Mutating a nanobody against an N-acetyltransferase

The target was an N-acetyltransferase from Eubacteriales, possibly a single domain of it: MMKIETERLYIRHFVNEDASICFEGWGTDEHLGDFIMGYPMNMDQMNSFVNAMVKNTNAWVIVEKESGACIGYISFDIPYQELRIGEIGYVIGEKWHGKGYGTEAVKKMISEYLSKDRLYLIEAKCNIDNKPSLNLLEKVGFIKDGVLRKRRIDKNTGEYRDLVVYSITTNDK

The starting nanobody, numbered sequentially along its chain, was: QVQLQESGGGLVQAGGSLRLSCAVSGIDFSRSDMYWYRQAPGKQRELVAIINKFLVTYYADSAKGRFTISRDNTKNTVYLQMDNLKPEDTAVYYCNAERSGDQYWGQGTQVTVSS

The predicted pose of the binder on its target:
């Protein structure tokens, strides 16, 4: 199966055996629980997640070349193929933050998906409090479309949080 | 039009069990994350449980070990099995669906636990 490569990363489809490396690499990262549903993960939950992802041809494991470690994943949600509009989601494990890996991976996958044969527009929606993700999207070249007021409920405090919407089109790159 | 309809609430004695259901229409249920919240009189609405589109679950501390969230994507329905109920579980229970940043709420179902 073909791998997508960057300078430091392999980006490939999920296989059933990935549950253990995903769990070890990012599955119990406490900071992901602040902005991601169903956190923390245990191995049973991670097996369920990977099983779903193996069936998804728009889901990708991110592997760091030198260590072979799973540092995160990227997925695209494309509900209507004929519209050529999709939504990107991604996770980068905390121990890999601050090294440009997230930007490197997302930038590559945006390039792979923004084409005449795939997507015209990719959207991203991010909790306003998730500063690392907001910064990453802007570094990659996403344009802020707006703010959806009070779309998320913080699972720790019960308070409502705004959701920032970004997009990037084939004309923007 | 999106509709969420809870059912299964009622009056039960302490130590008893109830199973709540929430039937969902008008959205792509299989791509939606599902939540149960509750709100007791005079209190803030609080999260009880989550089951996301990948079947990963989360429970608030007050629910762990006693409540089980599940979903059936063929019936577009999410469930909350509540066992060993206590008077402090008395509340209106709300179903909530999230799809790509849009949230939808049911009208709620009353659960009353008597001692």
């Amino acid at each position: 199966m073909m791998k997508i490569e960057t300078e430091r990363l392999y980006i490939r489809h999920f296989v059933n055996e990935d549950a253990s490396i995903c769990f070890e690499g990012w599955g119990t990262d406490e900071h992901l629980g602040d902005f991601i549903m169903g956190y923390p993960m245990n191995m049973d939950q991670m097996n369920s997640f990977v099983n779903a992802m193996v069936k998804n041809t728009n889901a990708w494991v991110i592997v760091e070349k030198e260590s072979g470690a799973c540092i995160g994943y990227i997925s695209f949600d494309i509900p209507y193929q004929e519209l050529r509009i999709g939504e990107i989601g991604y996770v980068i494990g905390e121990k890999w933050h601050g090294k440009g890996y997230g930007t490197e991976a997302v930038k590559k996958m945006i390039s792979e998906y923004l084409s005449k044969d795939r997507l015209y527009l990719i959207e991203a929606k991010c909790n306003i409090d998730n500063k690392p993700s907001l910064n990453l999207l802007e570094k990659v070249g996403f344009i802020k479309d707006g703010v959806l007021r009070k779309r998320r409920i913080d699972k720790n405090t019960g308070e409502y949080r705004d959701l920032v919407v970004y997009s990037i089109t084939t004309n923007d790159k | 039009q999106v509709q969420l309809q809870e059912s299964g609430g009622g009056l039960v004695q302490a130590g008893g069990s109830l199973r709540l259901s929430c039937a969902v229409s008008g959205i792509d249920f299989s791509r939606s994350d599902m939540y149960w919240y509750r709100q007791a009189p005079g209190k803030q609405r609080e999260l009880v449980a989550i089951i996301n589109k990948f079947l990963v679950t989360y429970y608030a501390d007050s629910a762990k070990g006693r409540f089980t969230i599940s979903r059936d994507n063929t019936k577009n329905t999410v469930y909350l099995q509540m066992d060993n109920l206590k008077p402090e579980d008395t509340a209106v229970y709300y179903c909530n669906a999230e799809r790509s940043g849009d949230q939808y709420w049911g009208q709620g179902t009353q659960v009353t636990v008597s001692s």

All structures and binding effects were computed, not measured.

We began with Asn52Trp and Glu98Pro, a variant predicted to lose affinity. The binder's Asn52 had grazed the target's Met37, and Glu98 had formed a salt bridge with the target's Arg152. Proline cannot supply that charge, but the variant could not be placed reliably, and either mutation may have been responsible.

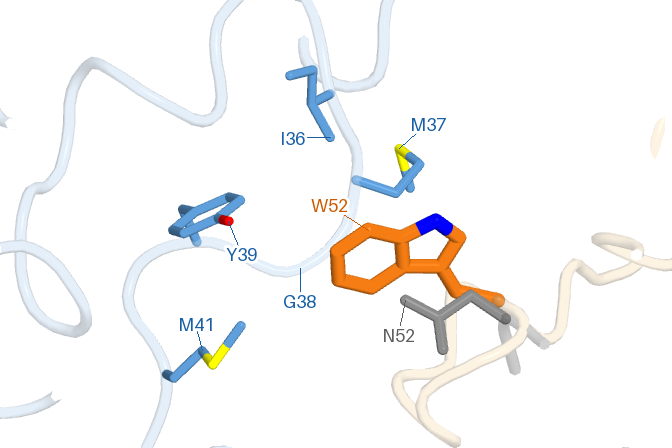
Asn52Trp near the target's Met37 and Gly38, with the old side chain gray, the new one orange and target residues blue. Each close-up shows one of several predicted models, with close polar atoms joined by dashes; the discussion ignores those that don't recur across predictions.

The Phe54Asn and Gly101Phe variant was a weaker predicted binder than the template, our best design so far. Phe54 had rested on the target's Phe49, Ala52 and Met53, a hydrophobic helical patch that a small amide would probably cover poorly. Gly101 had only brushed the target's Arg151 and Leu163. The new contacts were uncertain.

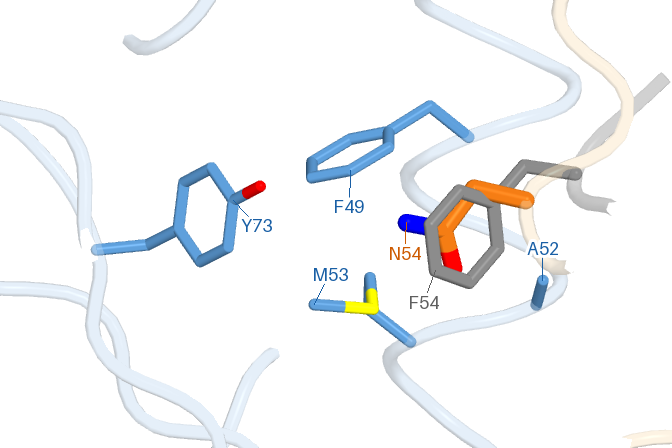
Phe54Asn beside the target's Phe49, Ala52 and Met53.

Next we modelled Ile50Asn with Val56Ala, which appeared to impair binding and gave no dependable complex. Ile50 had packed against the target's Met37, and Val56 against its Gly38 and Gln45. Both mutations removed nonpolar surface, a plausible cost.

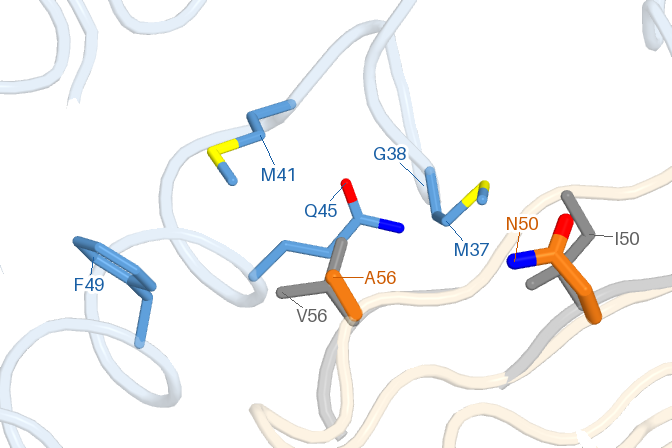
Ile50Asn and Val56Ala overlaid on the template's pose, near the target's Met37, Gly38 and Gln45.

The Val56Tyr and Gly101Met variant was expected to lose affinity. Both mutations added bulk, one by the target's Gly38 and Gln45, the other by its Arg151 and Leu163. Crowding was possible, though no trustworthy pose emerged to show it.

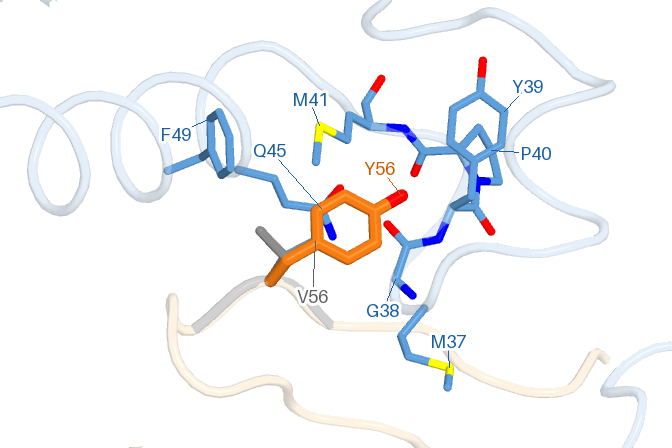
Val56Tyr overlaid on the template's pose, near the target's Gly38 and Gln45.

Asp33Lys alone was computed to be a weaker binder. Asp33 had no stable contact with the target, and the lysine variant's placement was uncertain, so contacts did not explain this charge reversal's effect.

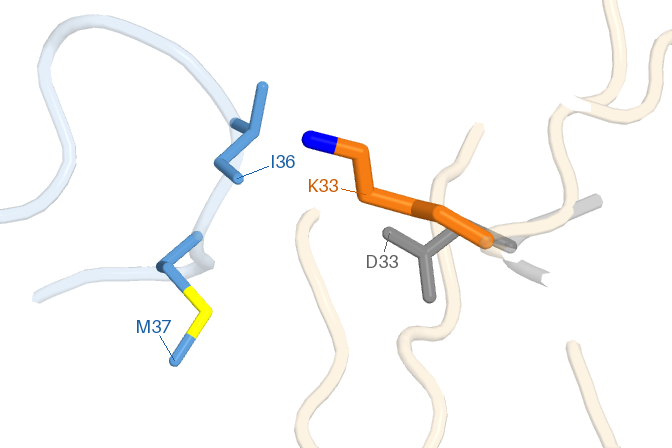
Asp33Lys beside the target's Ile36 and Met37.

What was modelled next was Phe54Val, and it appeared to impair binding, leaving the pose unresolved. Valine is hydrophobic but short, so the target's Phe49, Ala52 and Met53 seemed to need more reach or a broader face.

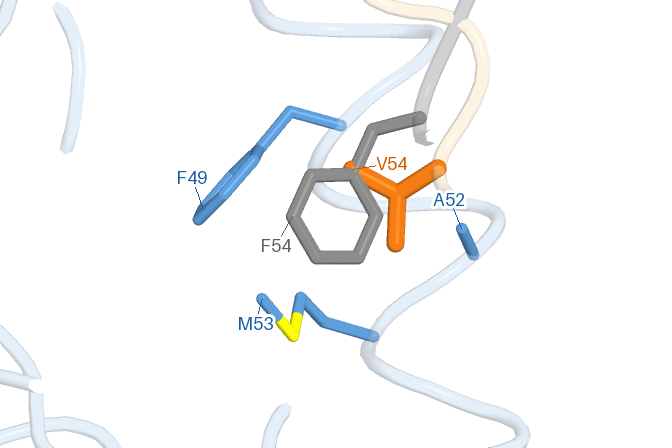
Phe54Val beside the target's Phe49, Ala52 and Met53.

The Glu98Asp variant was predicted to gain affinity, and it became the template. The shorter acid kept the salt bridge to the target's Arg152. Elsewhere, the binder's Arg31 gained a hydrogen bond to the backbone of the target's Ile78, and the Gly101 backbone gained one to the target's Arg151. Removing one methylene may have let the binder settle closer.

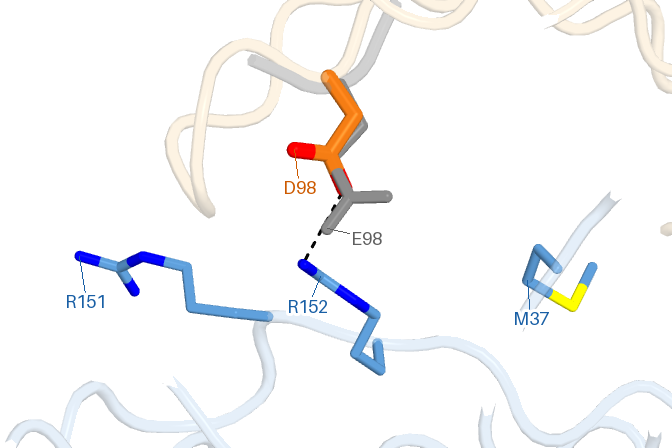
Glu98Asp with the target's Met37, Arg151 and Arg152.

Tyr58Met with Asp98Asn gave a weaker predicted binder, with no clear binding geometry. Tyr58 had only skimmed the target's Lys155, whereas Asp98 had paired with its Arg152. Asparagine keeps the shape without the charge, a likely cost, although the lost ring could also have mattered.

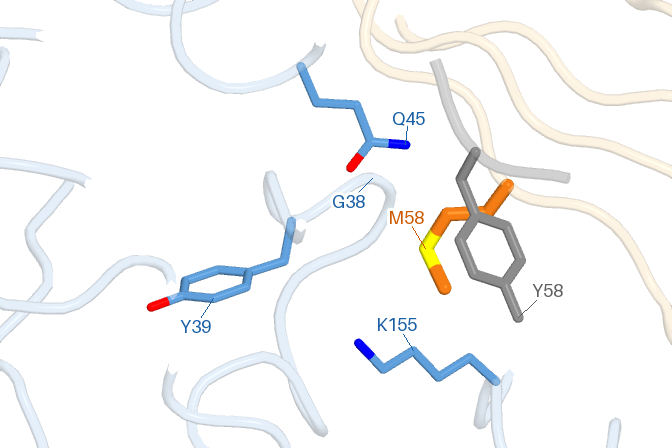
Tyr58Met near the target's Gln45 and Lys155.

We then modelled Phe54Met with Arg99Trp, which appeared to impair binding severely. The binder gave up both the ring facing the target's hydrophobic patch and the salt bridge from Arg99 to the target's Asp77. Whether anything replaced them was unclear.

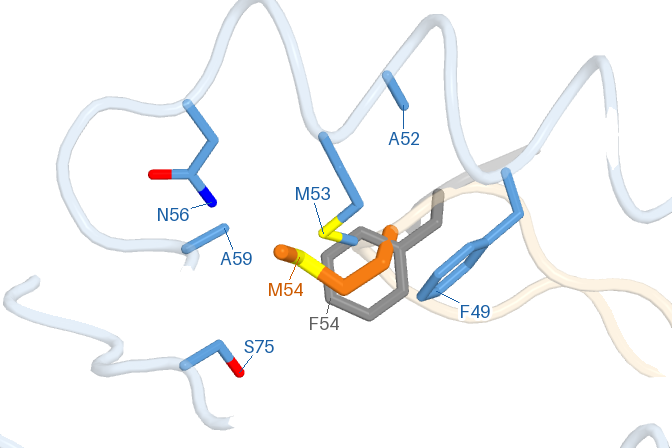
Phe54Met beside the target's Phe49, Ala52 and Met53.

The Asp98Thr and Ser100Pro variant was predicted to lose much affinity and could not be positioned reliably. Threonine removed the charge facing the target's Arg152. Ser100 had hydrogen-bonded to the target's Glu87 and Lys125, reaching the latter through its backbone too, and proline has neither a hydroxyl nor a backbone NH.

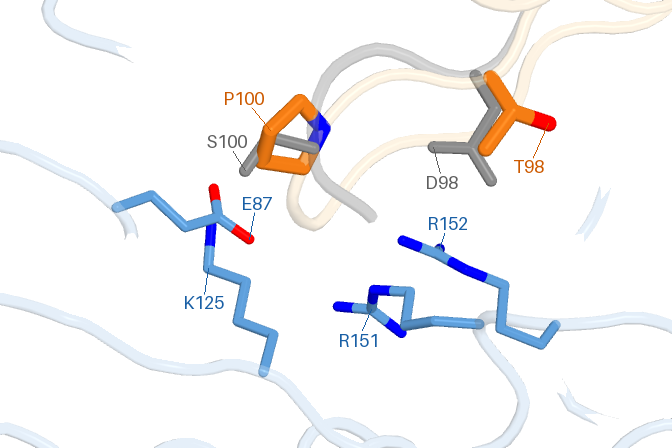
Asp98Thr and Ser100Pro with the target's Glu87, Lys125 and Arg152.

Tyr58Trp was about the same as the template in predicted binding. The larger ring packed against the target's Lys155, which tyrosine had only skimmed, but this brought no evident benefit, and tyrosine stayed.

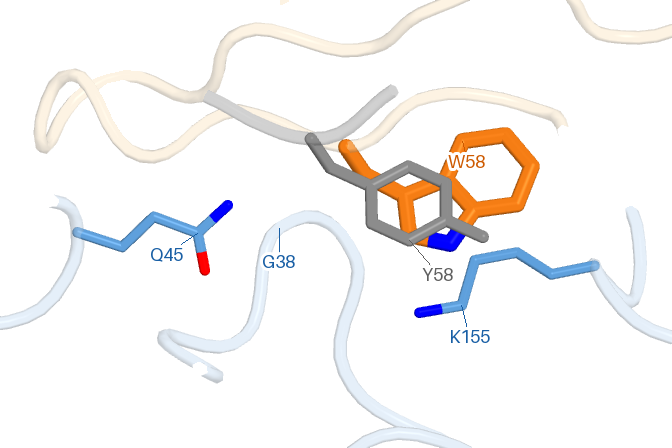
Tyr58Trp near the target's Gln45 and Lys155.

The next step modelled Thr57Glu with Ser100Asp, which appeared to impair binding greatly and left the pose in doubt. Thr57 had bonded to the target's Gln45 through its backbone, which glutamate could in principle do too. Aspartate at 100 may have been repelled by the target's Glu87, despite the neighboring Lys125.

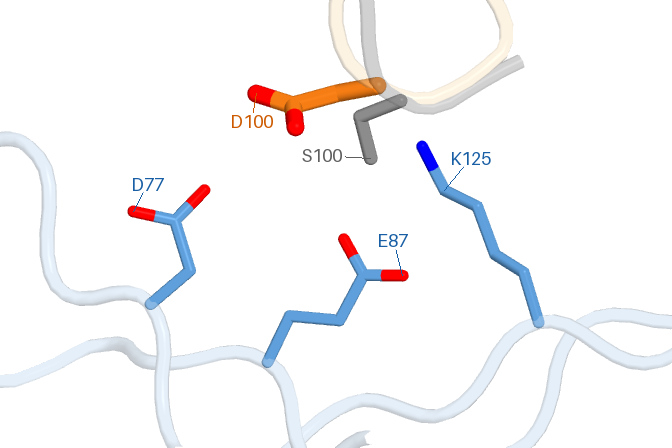
Ser100Asp among the target's Asp77, Glu87 and Lys125.

The Asp28Ile and Asp102Val variant was expected to gain affinity, and both mutations were carried forward. Neither aspartate had held a lasting contact, but Ile28 now packed against the target's Tyr80 and Val102 against its Arg151. An arginine offers a nonpolar stem as well as a charge, which may explain why valine suited it.

The interface also shifted. The binder's Gly101 formed a backbone hydrogen bond to the target's Arg152, its Gln103 bonded backbone to backbone with Arg151, and its Val56 exchanged the target's Gly38 for Ser48. The binder's Arg31 lost its bond to Ile78, and its Tyr37 left the target's Ile153.

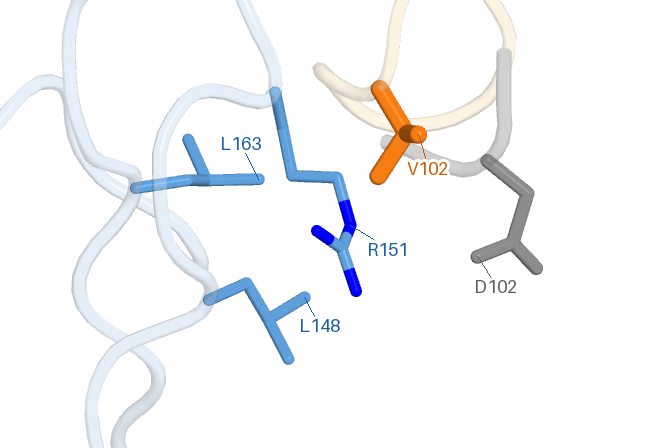
Asp102Val beside the target's Leu148, Arg151 and Leu163.

Arg31Lys with Val56Leu made a much weaker predicted binder, without a credible pose. Arg31 had lain against the target's Pro79 and formed a salt bridge with its Asp77, while Val56 had fitted against its Gln45, Ser48 and Phe49. Charge and hydrophobicity were conserved, so shape probably mattered at one or both sites.

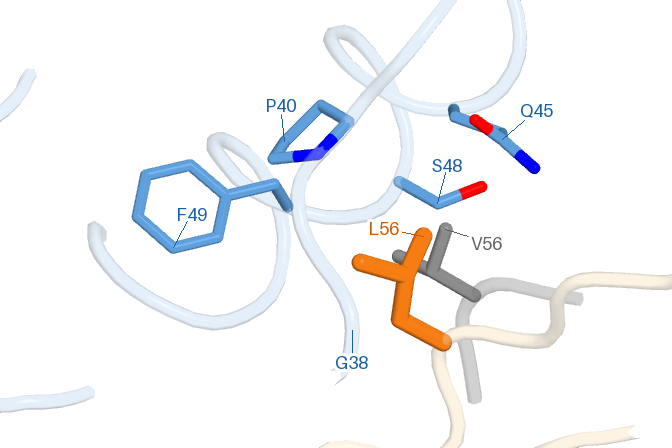
Val56Leu beside the target's Gln45, Ser48 and Phe49.

Modelled together, Gly101Phe and Val102Asp appeared to impair binding sharply, and the pose was again uncertain. Aspartate took away the valine that packed against the target's Arg151, and a ring at 101 may have disturbed the backbone bond to its Arg152.

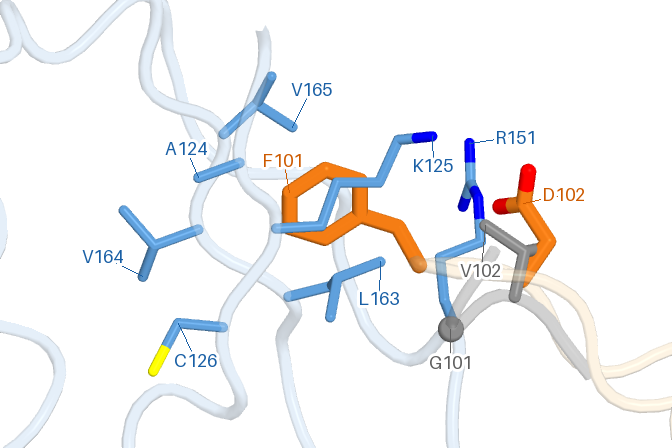
Gly101Phe and Val102Asp overlaid on the template's pose, near the target's Lys125, Arg151 and Leu163.

The Phe54Tyr and Tyr58Phe variant was predicted to gain affinity and became the template. Tyr54 kept an aromatic face on the target's Phe49, Ala52 and Met53. Where Tyr58 had by now just grazed the target's Gln45, Phe58 packed against its Tyr39, Met41 and Gln45. Losing the hydroxyl may have allowed a snugger fit, though neither mutation was tested alone.

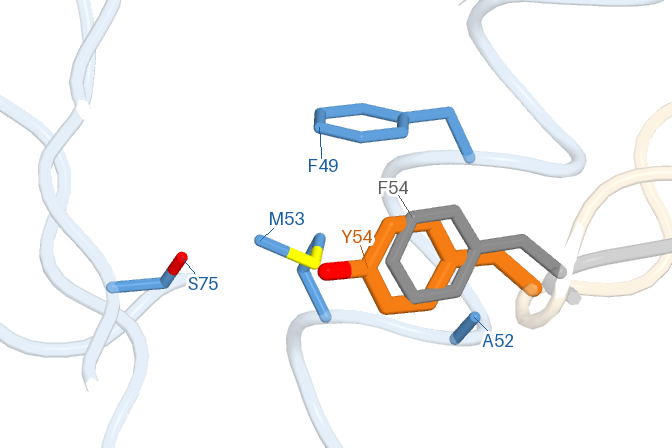
Phe54Tyr beside the target's Phe49, Ala52, Met53 and Ser75.

Tyr35Pro with Asn52Thr gave a stronger predicted binder, and both were kept. Tyr35 had lost its initial contact with the target's Met37, and Pro35 restored it. Asn52 had come to rest on Met37, whereas Thr52 lay against the target's Gly38. The binder's Tyr37 regained Ile153, while its Phe58 left Met41. Compact side chains may have fitted this target loop better.

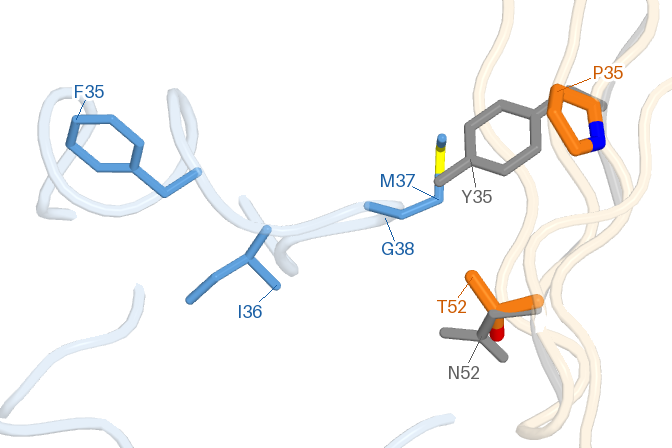
Tyr35Pro and Asn52Thr beside the target's Met37 and Gly38.

We then modelled Phe58Tyr with Gly101Val, which appeared to impair binding heavily and yielded no reliable complex. Phe58 had covered the target's Gly38, Tyr39, Pro40 and Gln45, and the Gly101 backbone had bonded to its Arg152. Earlier templates had tolerated Tyr58, which cast suspicion on the valine without isolating it.

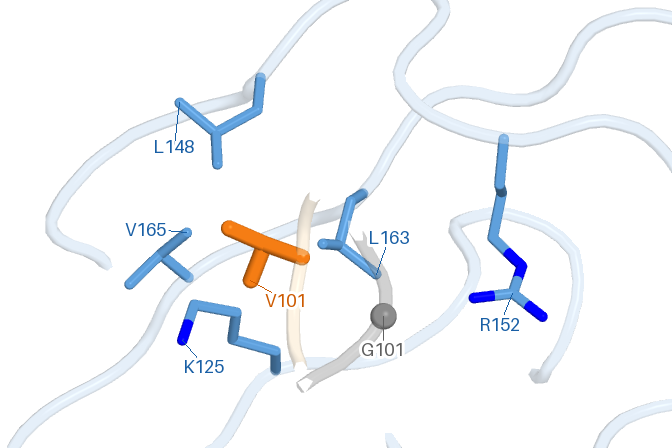
Gly101Val overlaid on the template's pose, near the target's Lys125, Arg152 and Leu163.

The best design therefore carried Asp28Ile, Tyr35Pro, Asn52Thr, Phe54Tyr, Tyr58Phe, Glu98Asp and Asp102Val. It was predicted to bind far better than the starting nanobody, with a confidently modelled interface: QVQLQESGGGLVQAGGSLRLSCAVSGIIFSRSDMPWYRQAPGKQRELVAIITKYLVTFYADSAKGRFTISRDNTKNTVYLQMDNLKPEDTAVYYCNADRSGVQYWGQGTQVTVSS

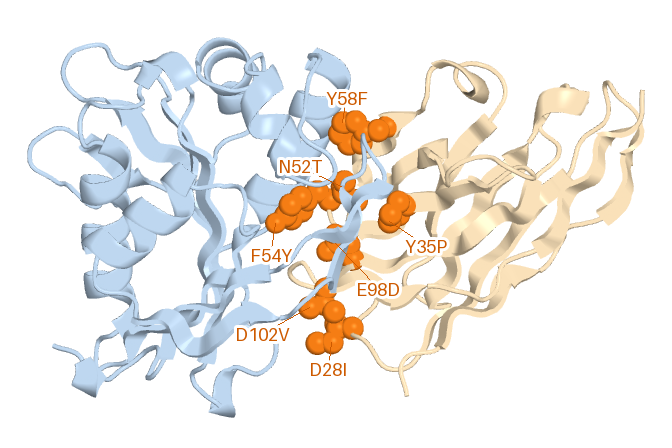
The final complex, with the target pale blue, the binder pale orange and side chains that differ from the start as orange spheres.

So what did this target want? In CDR2, the predictions favored an aromatic ring at 54 over the target's Phe49, Ala52 and Met53, valine at 56 against the same helix, the backbone of 57 bonded to Gln45, and phenylalanine at 58 along the target's loop from Gly38 to Pro40. The binder's Pro35, Ile50, Thr52 and Asp33 lay around the target's Met37 and Gly38.

On the polar side, they favored arginines at 31 and 99 for the target's Asp77, a short acid at 98 for its Arg152, and serine at 100 by its Glu87 and Lys125. The binder's Gly101 and Gln103 supplied backbone hydrogen bonds. Branched hydrophobic residues at 28 and 102 met the target's Tyr80 and Arg151, while the framework's Tyr37 and Trp105 covered its Ile153.

The predictions argued against lysine at 33 and valine at 54. More tentatively, because these mutations always came with another, they argued against other nonaromatic residues at 54, resizing Val56, removing the salt-bridging charges, replacing Ser100 or adding any side chain at 101.